# Side-chain changes in a nanobody against a DUF4406 domain

The nanobody covered a largely helical surface of a DUF4406 domain-containing protein from Planctomycetota, where small hydrophobic side chains lay among charged ones, bordered by loop residues. All structures and binding effects described here were computed, and none was measured.

Target sequence: MRKRVYISGPLTSSGNVRENLEAAMGAARALIEAGFAPFCPHLTYHVDPGEDIPHSTWMEIELPWVSVADGVLLLPGESVGADIECEHARQLGIPVFNSVADLVDHFTLKSAAA

Starting nanobody sequence: QVQLVESGGGLVQPGGSLRLSCAASGFTVSTRSMNWYRQVPGQGLEWVTSILPSGLTLYADSVKGRFTVSRDNPKSTVSLQMNSLKPEDTGVYYCMALDVYDDGERHWGQGTQVTVSS

Modelled complex:
């Protein structure tokens, strides 16, 4: 069964939403190809393009998904939401990584030499 | 049937270079995550590098900047260029193909020994 990876990072900034979505989708594709099960909450942007749903409601939706992840991939850029998600992960002992390479390295099975 | 055969290992002095090759048969290398692992005595199996189907390359911190992974689809080979070798790079190097689109099956080669010693 694939290890679950929650993708955390910025989404809403003037002129940055398209770039942030593209970065998150790119990370999700790389995680799939590396053998992980990514969750990309950035894609839920299309549920509420008018931004009528409060940020606090989105946190109540997204934090349960962080809680069931095996790891968090933190994308670059400032994000209050990502800060909350990463702190939540740390409190639960769920590791936070800054790259797919670090994820692969962390989840490598090690064994004693024969 | 899927087969992976590593070659190019040997004895080299610190600071030297080696080029490992992984010959693949029974599948298309561009459709798999192709990986190098090493068995370091007393430390177990360690991930070294990956080249993903997209062509994205990933490196462990310990080899970043010194090792380069590449893929030659017509020749069905994956190569690992290892420069600035250190004694801690000593180990048995394995090629592994991960079938990310069909049950996530892992296929391992038999390994090739790399020894970095003065």
């Amino acid at each position: 069964m694939r290890k679950r990876v929650y993708i955390s990072g910025p989404l809403t900034s003037s002129g940055n939403v398209r770039e942030n979505l593209e970065a998150a989708m790119g990370a999700a594709r790389a995680l799939i190809e590396a053998g992980f099960a990514p969750f990309c909450p950035h894609l839920t942007y299309h549920v509420d393009p008018g931004e009528d749903i409060p940020h606090s409601t989105w946190m109540e939706i997204e934090l349960p998904w962080v809680s069931v992840a095996d790891g968090v991939l933190l994308l670059p850029g400032e994000s209050v939401g990502a800060d909350i998600e990463c702190e939540h992960a740390r409190q639960l002992g769920i590791p936070v990584f800054n790259s797919v390479a670090d994820l692969v390295d962390h989840f490598t099975l090690k064994s004693a030499a024969a | 049937q899927v087969q992976l055969v590593e070659s190019g290992g040997g004895l080299v002095q610190p600071g030297g270079s080696l080029r490992l090759s992984c010959a693949a048969s029974g599948f298309t290398v561009s459709t798999r995550s192709m990986n190098w692992y090493r068995q370091v005595p007393g430390q177990g199996l360690e991930w070294v590098t990956s080249i993903l189907p997209s062509g994205l390359t990933l490196y462990a911190d310990s080899v970043k900047g010194r090792f380069t992974v590449s893929r030659d689809n017509p020749k069905s080979t994956v190569s690992l260029q290892m420069n600035s070798l250190k004694p801690e790079d000593t180990g048995v190097y394995y090629c592994m193909a991960l079938d990310v689109y069909d049950d996530g099956e892992r296929h391992w080669g038999q390994g090739t020994q790399v020894t970095v010693s003065s």

Residues are numbered sequentially along each chain, without an antibody numbering scheme. Every change was made in the binder, on the best design so far, and judged against it.

Design 1. The CDR2 changes P53I and L56I were together expected to help. Ile53 rested against the target's Glu33 as proline had, and Ile56, like leucine, only grazed the target's Ala30. Elsewhere, the binder's Ser33 in CDR1 gained a hydrogen bond to the backbone of Glu33. Removing the proline may have let the loops settle differently, but neither change was tested alone. Both were carried forward.

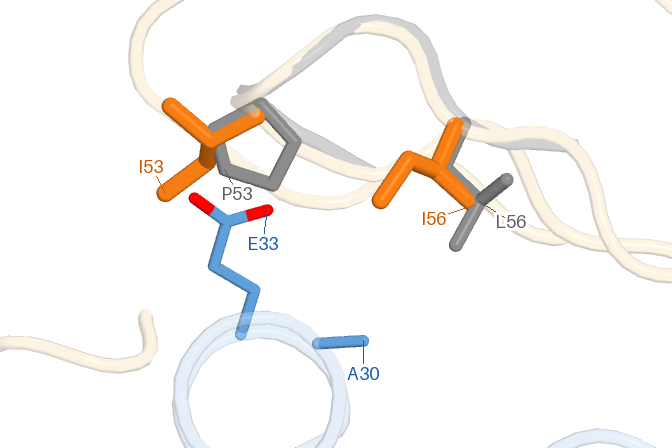
P53I and L56I beside the target's Ala30 and Glu33, with old side chains in gray, new ones in orange and target residues in blue. These views use one predicted model apiece and draw its polar contacts as dashes; a bond that most other predictions lack is treated as absent in the text.

Design 2. T57L, also in CDR2, was expected to make little difference. Neither threonine nor leucine made steady contact with the target, so the added hydrophobic surface presumably found no partner. Thr57 was retained.

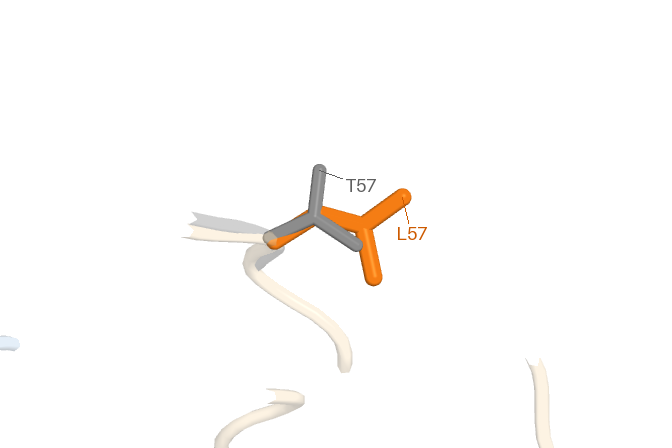
T57L, with no target residue close enough to be drawn.

Design 3. In CDR3, Y101R was expected to hurt. Tyrosine had brushed the target's Arg29 and Ile32, whereas arginine held no lasting contact. A positive charge may have been unwelcome near Arg29. The binder's Ile53 gained a backbone hydrogen bond to the target's Glu33, but this did not compensate, and Tyr101 stayed.

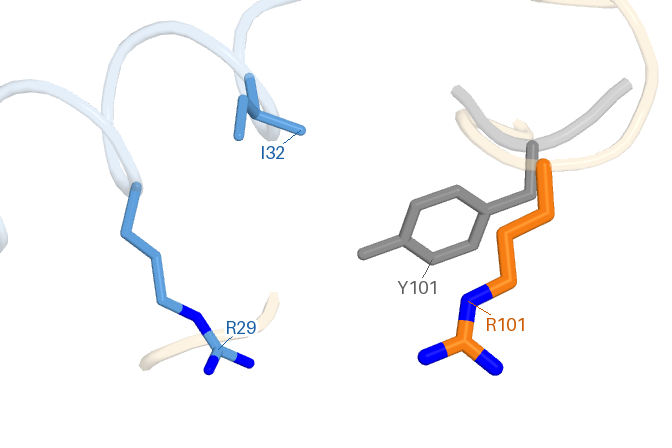
Y101R near the target's Arg29 and Ile32.

Design 4. L52Y, in CDR2, was expected to hurt greatly. Leucine had packed against the target's Ala30, Glu33 and Ala34, and with tyrosine the binder could not be placed reliably. Alanines leave a partner close to the helix backbone, which perhaps allowed too little room for a rigid ring and its hydroxyl.

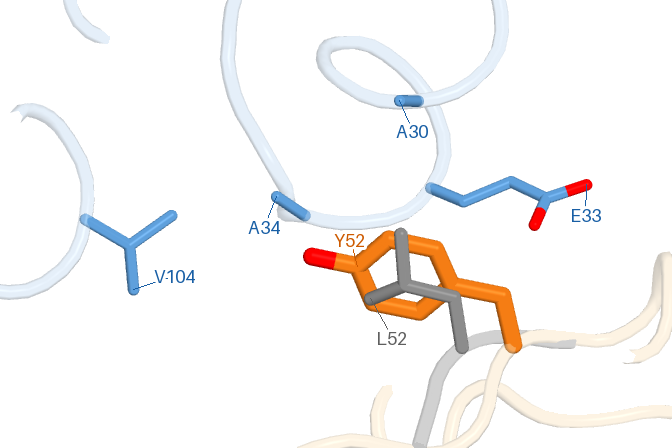
L52Y among the target's Ala30, Glu33, Ala34 and Val104.

Design 5. L52H was likewise expected to hurt badly. No dependable binding arrangement emerged to replace leucine's packing on the target helix. Histidine is smaller than tyrosine but also flat and polar, and the target's alanine methyl groups offered its nitrogens no hydrogen-bond partner.

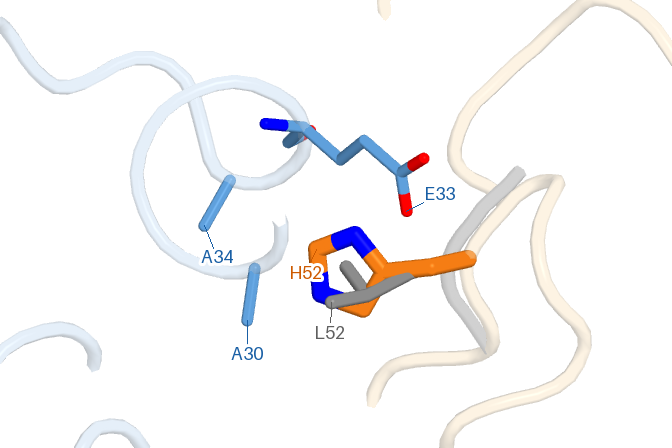
L52H laid onto the earlier design's pose, beside the target's Ala30, Glu33 and Ala34.

Design 6. With L52N, the change was again expected to hurt severely. The binder's placement became uncertain even though asparagine is close to leucine in size. Bulk alone therefore could not explain the results here, and the patch around the target's Ala30 and Ala34 appeared to need a nonpolar, aliphatic partner. Leu52 was kept.

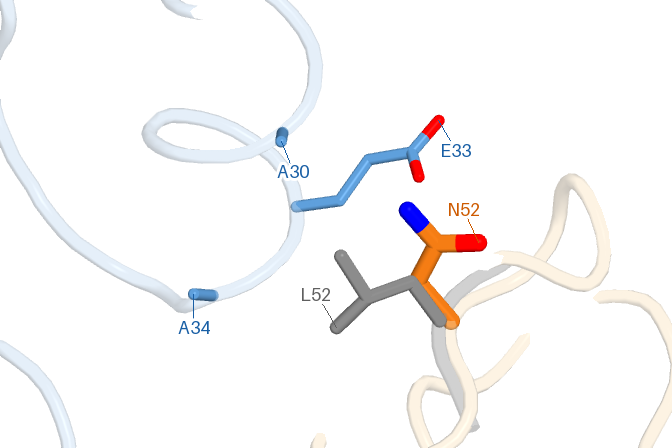
L52N laid onto the earlier design's pose, facing the target's Ala30, Glu33 and Ala34.

Design 7. G104N, in CDR3, was expected to help. Glycine had made no steady contact, while asparagine packed against the target's Arg2 and Gly35 and formed hydrogen bonds with Arg2 and the Gly35 backbone. An amide can both donate and accept hydrogen bonds, which probably suited these loop residues. The change joined P53I and L56I in the best design so far.

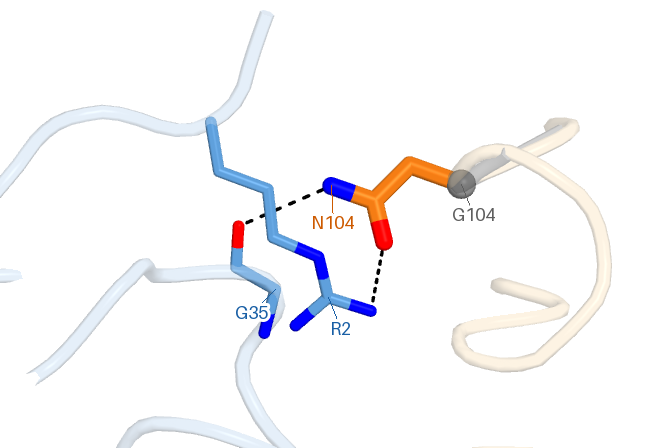
G104N next to the target's Arg2 and Gly35.

Design 8. Combining S54L in CDR2 with Y101R was expected to hurt a great deal. Ser54 had hydrogen-bonded to the target's Glu33 through both backbone and side chain, and Tyr101 had lightly touched the target's Arg29, Ile32 and Glu33. The variant gave no trustworthy pose. Leucine lacks serine's hydroxyl, a plausible cause, but Y101R had already been unfavorable and the blame could not be divided.

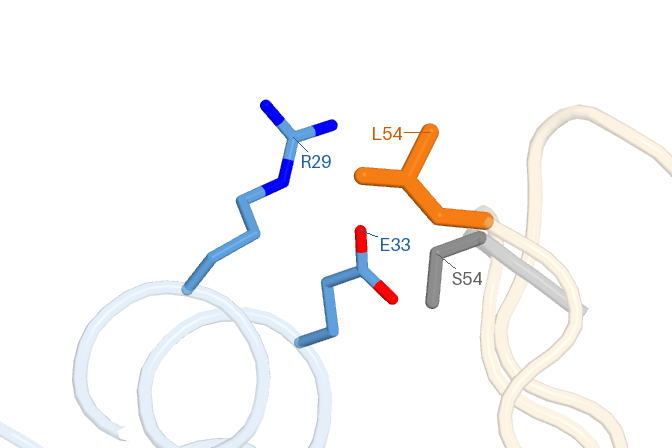
S54L near the target's Arg29 and Glu33.

Design 9. The CDR3 pair V100L and R106S was expected to hurt. The binder's Leu100 still packed on the target's Glu33 but lacked valine's backbone hydrogen bond to the target's Arg2. Ser106 gave up arginine's contact with the target's Leu109, probably being too short to reach it. The binder's Asn104 also stopped packing on the target's Gly35. Neither change was kept.

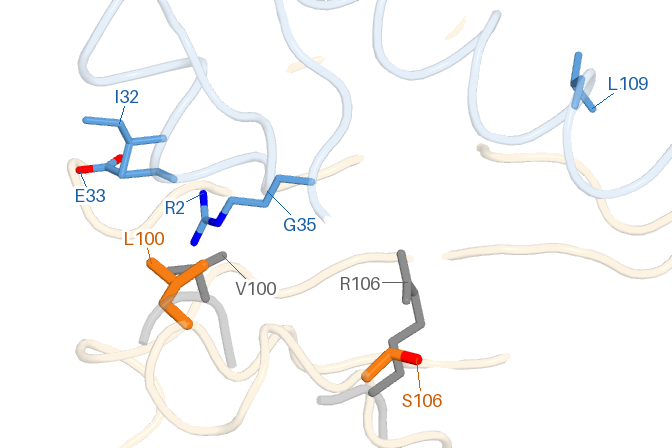
V100L and R106S with the target's Arg2, Ile32, Glu33, Gly35 and Leu109.

Design 10. I53T in CDR2 and R106Y in CDR3 were jointly expected to hurt markedly. Ile53 had lain against the target's Glu33 and Arg106 against its Leu109, but the new complex could not be modelled with confidence. Threonine offers less nonpolar surface than isoleucine, and tyrosine is less flexible than arginine; either difference might have mattered.

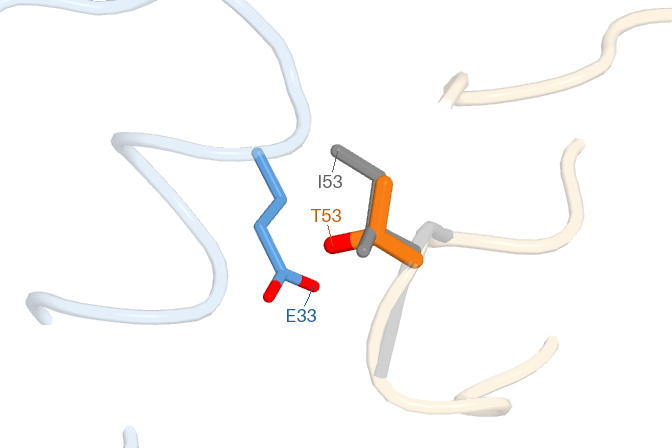
I53T laid onto the earlier design's pose, beside the target's Glu33.

Design 11. S54R was expected to hurt substantially. Arginine kept the backbone hydrogen bond to the target's Glu33 and exchanged serine's side-chain hydrogen bond for a salt bridge. It also pressed against the target's Arg29, bringing like charges together. The salt bridge apparently could not make up for that repulsion and the loss of serine's compact fit.

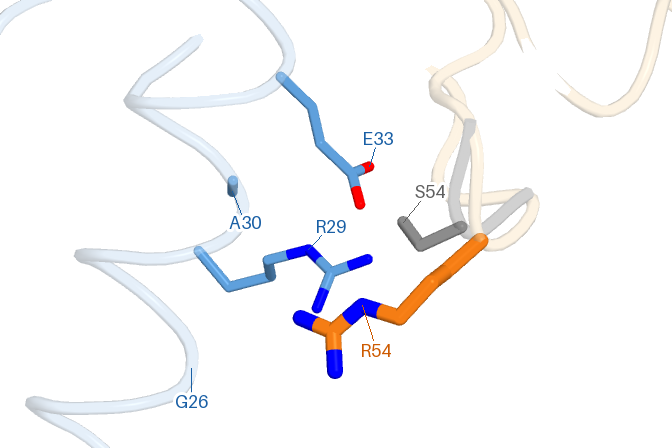
S54R among the target's Gly26, Arg29, Ala30 and Glu33.

Design 12. Together, L52Y and the CDR3 change L98M were expected to hurt heavily. Leu52 had packed on the target helix, while Leu98 had only skimmed the target's Glu33, Ala34 and Gly35. The resulting pose was unreliable, as with L52Y alone. Methionine thus provided no rescue, and its own effect remained unknown.

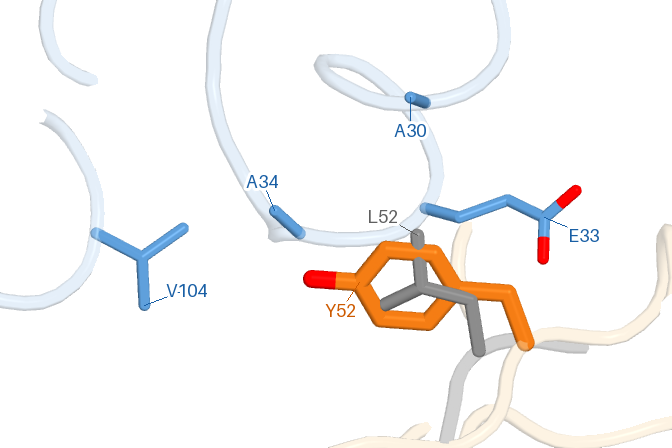
L52Y with the target's Ala30, Glu33, Ala34 and Val104.

Design 13. On its own, L98D was expected to hurt considerably. The binder lost any well-defined placement, an effect that leucine's faint contacts with the target's Glu33, Ala34 and Gly35 did not explain. Aspartate may have been repelled by Glu33, or leucine may have supported the shape of CDR3.

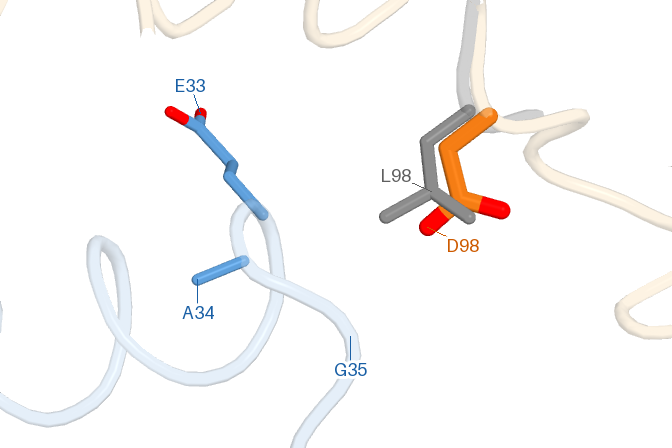
L98D laid onto the earlier design's pose, near the target's Glu33, Ala34 and Gly35.

Design 14. S33A in CDR1, paired with L98E, was expected to hurt greatly. Alanine lacked the hydroxyl with which the binder's Ser33 had bonded to the backbone of the target's Glu33, and glutamate replaced a lightly contacting leucine with an acid. No convincing pose was found. The result resembled that of L98D, so it did not establish the importance of Ser33.

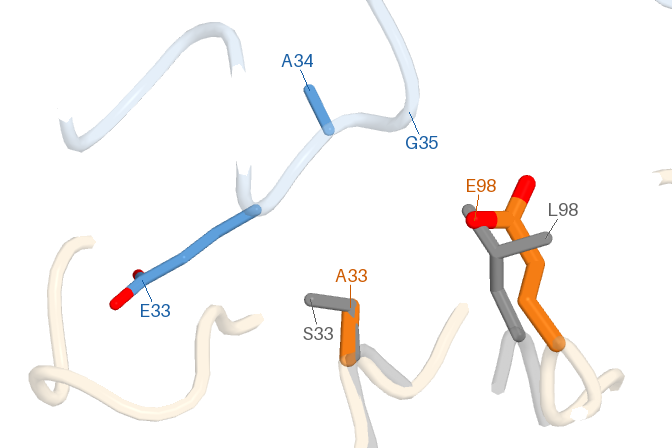
L98E and S33A laid onto the earlier design's pose, with the target's Glu33, Ala34 and Gly35.

Design 15. The single change S54Y was expected to hurt badly. Tyrosine packed on the target's Arg29 and Glu33, hydrogen-bonded to Arg29 and retained the backbone bond to Glu33. Serine's side-chain bond to Glu33, however, was gone. Since tyrosine is uncharged, repulsion could not be the whole explanation at this position; a short hydrogen-bond donor seemed to matter more than added contact.

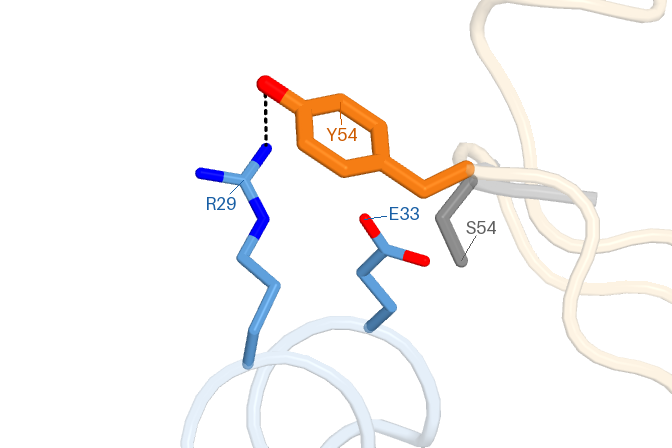
S54Y beside the target's Arg29 and Glu33.

Design 16. L52Y with S54R was expected to hurt severely, as each had been separately. The pair replaced both the leucine on the target's alanines and the serine bonded to its Glu33, leaving the binder's position in doubt. Neither larger side chain appeared to offset the other.

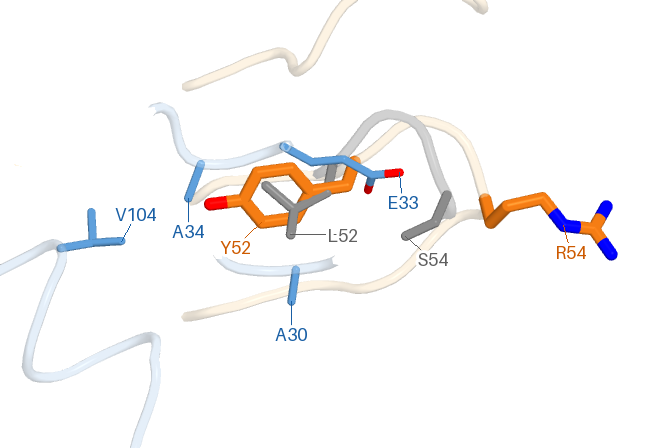
L52Y and S54R laid onto the earlier design's pose, with the target's Ala30, Glu33, Ala34 and Val104.

Design 17. V100L alone was expected to hurt. As in design 9, leucine kept the packing on the target's Glu33, while the backbone hydrogen bond to its Arg2 and the packing of the binder's Asn104 on its Gly35 disappeared. Those losses therefore did not require R106S. Valine, shorter and branched nearer the backbone, may have held CDR3 in a more suitable shape.

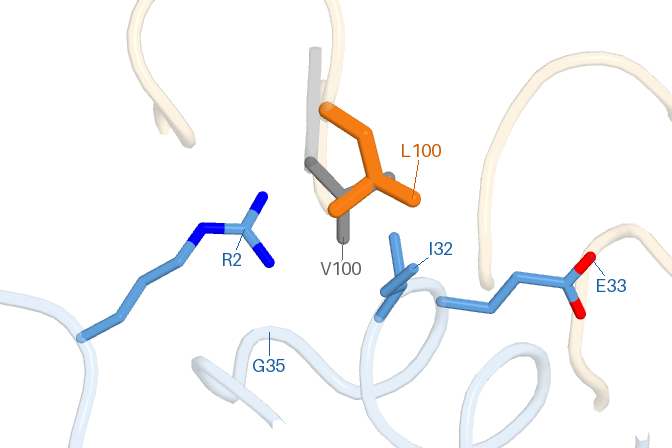
V100L near the target's Arg2, Ile32, Glu33 and Gly35.

Design 18. S54K was expected to hurt a great deal. Lysine packed on the target's Arg29 and Glu33 and kept the backbone hydrogen bond, but it lost serine's side-chain bond and put a positive charge near Arg29. The pose shifted, and the binder's Asn104 no longer packed on the target's Arg2. This again suggested that a long side chain could not substitute for serine.

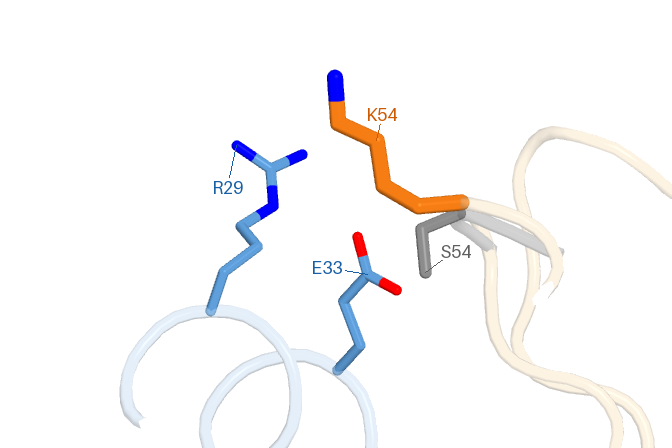
S54K beside the target's Arg29 and Glu33.

Design 7, carrying P53I, L56I and G104N, was the best overall. It was predicted to bind far better than the starting nanobody, and its interface was modelled with confidence.

Final nanobody sequence: QVQLVESGGGLVQPGGSLRLSCAASGFTVSTRSMNWYRQVPGQGLEWVTSILISGITLYADSVKGRFTVSRDNPKSTVSLQMNSLKPEDTGVYYCMALDVYDDNERHWGQGTQVTVSS

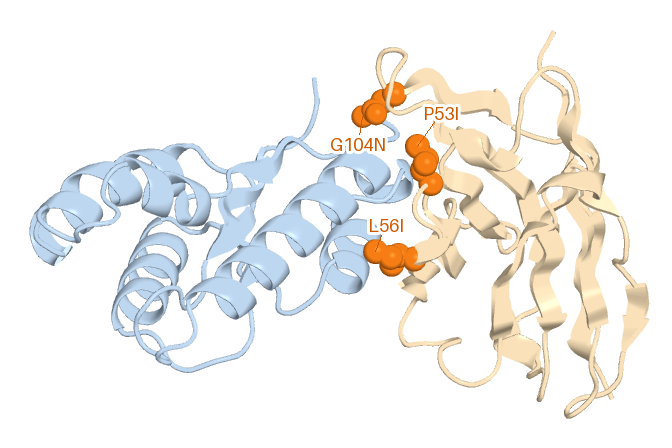
The whole final complex, with the target in pale blue, the binder in pale orange and the side chains that differ from the start as orange spheres.

The predictions favored a binder built around the target's Glu33 and neighboring alanines. This meant an aliphatic leucine at binder position 52 against Ala30 and Ala34, and a small serine at 54 bonded to Glu33. Isoleucines at 53 and 56 were favored as a pair, accompanied by the hydrogen bond from the binder's Ser33. In CDR3, valine at 100 and an amide at 104 suited the target's Arg2 and Gly35, while Leu98 and Tyr101 were worth keeping despite their light contacts. The binder's Trp47 and Leu58 covered the target helix around Ala101, and its Tyr37, Arg106 and Trp108 met the target's Leu109, although none of these was varied alone. The predictions disfavored rings or polar groups at binder position 52, larger side chains at 54 even when they added contacts, acids at 98, leucine at 100, and positive charge near the target's Arg29.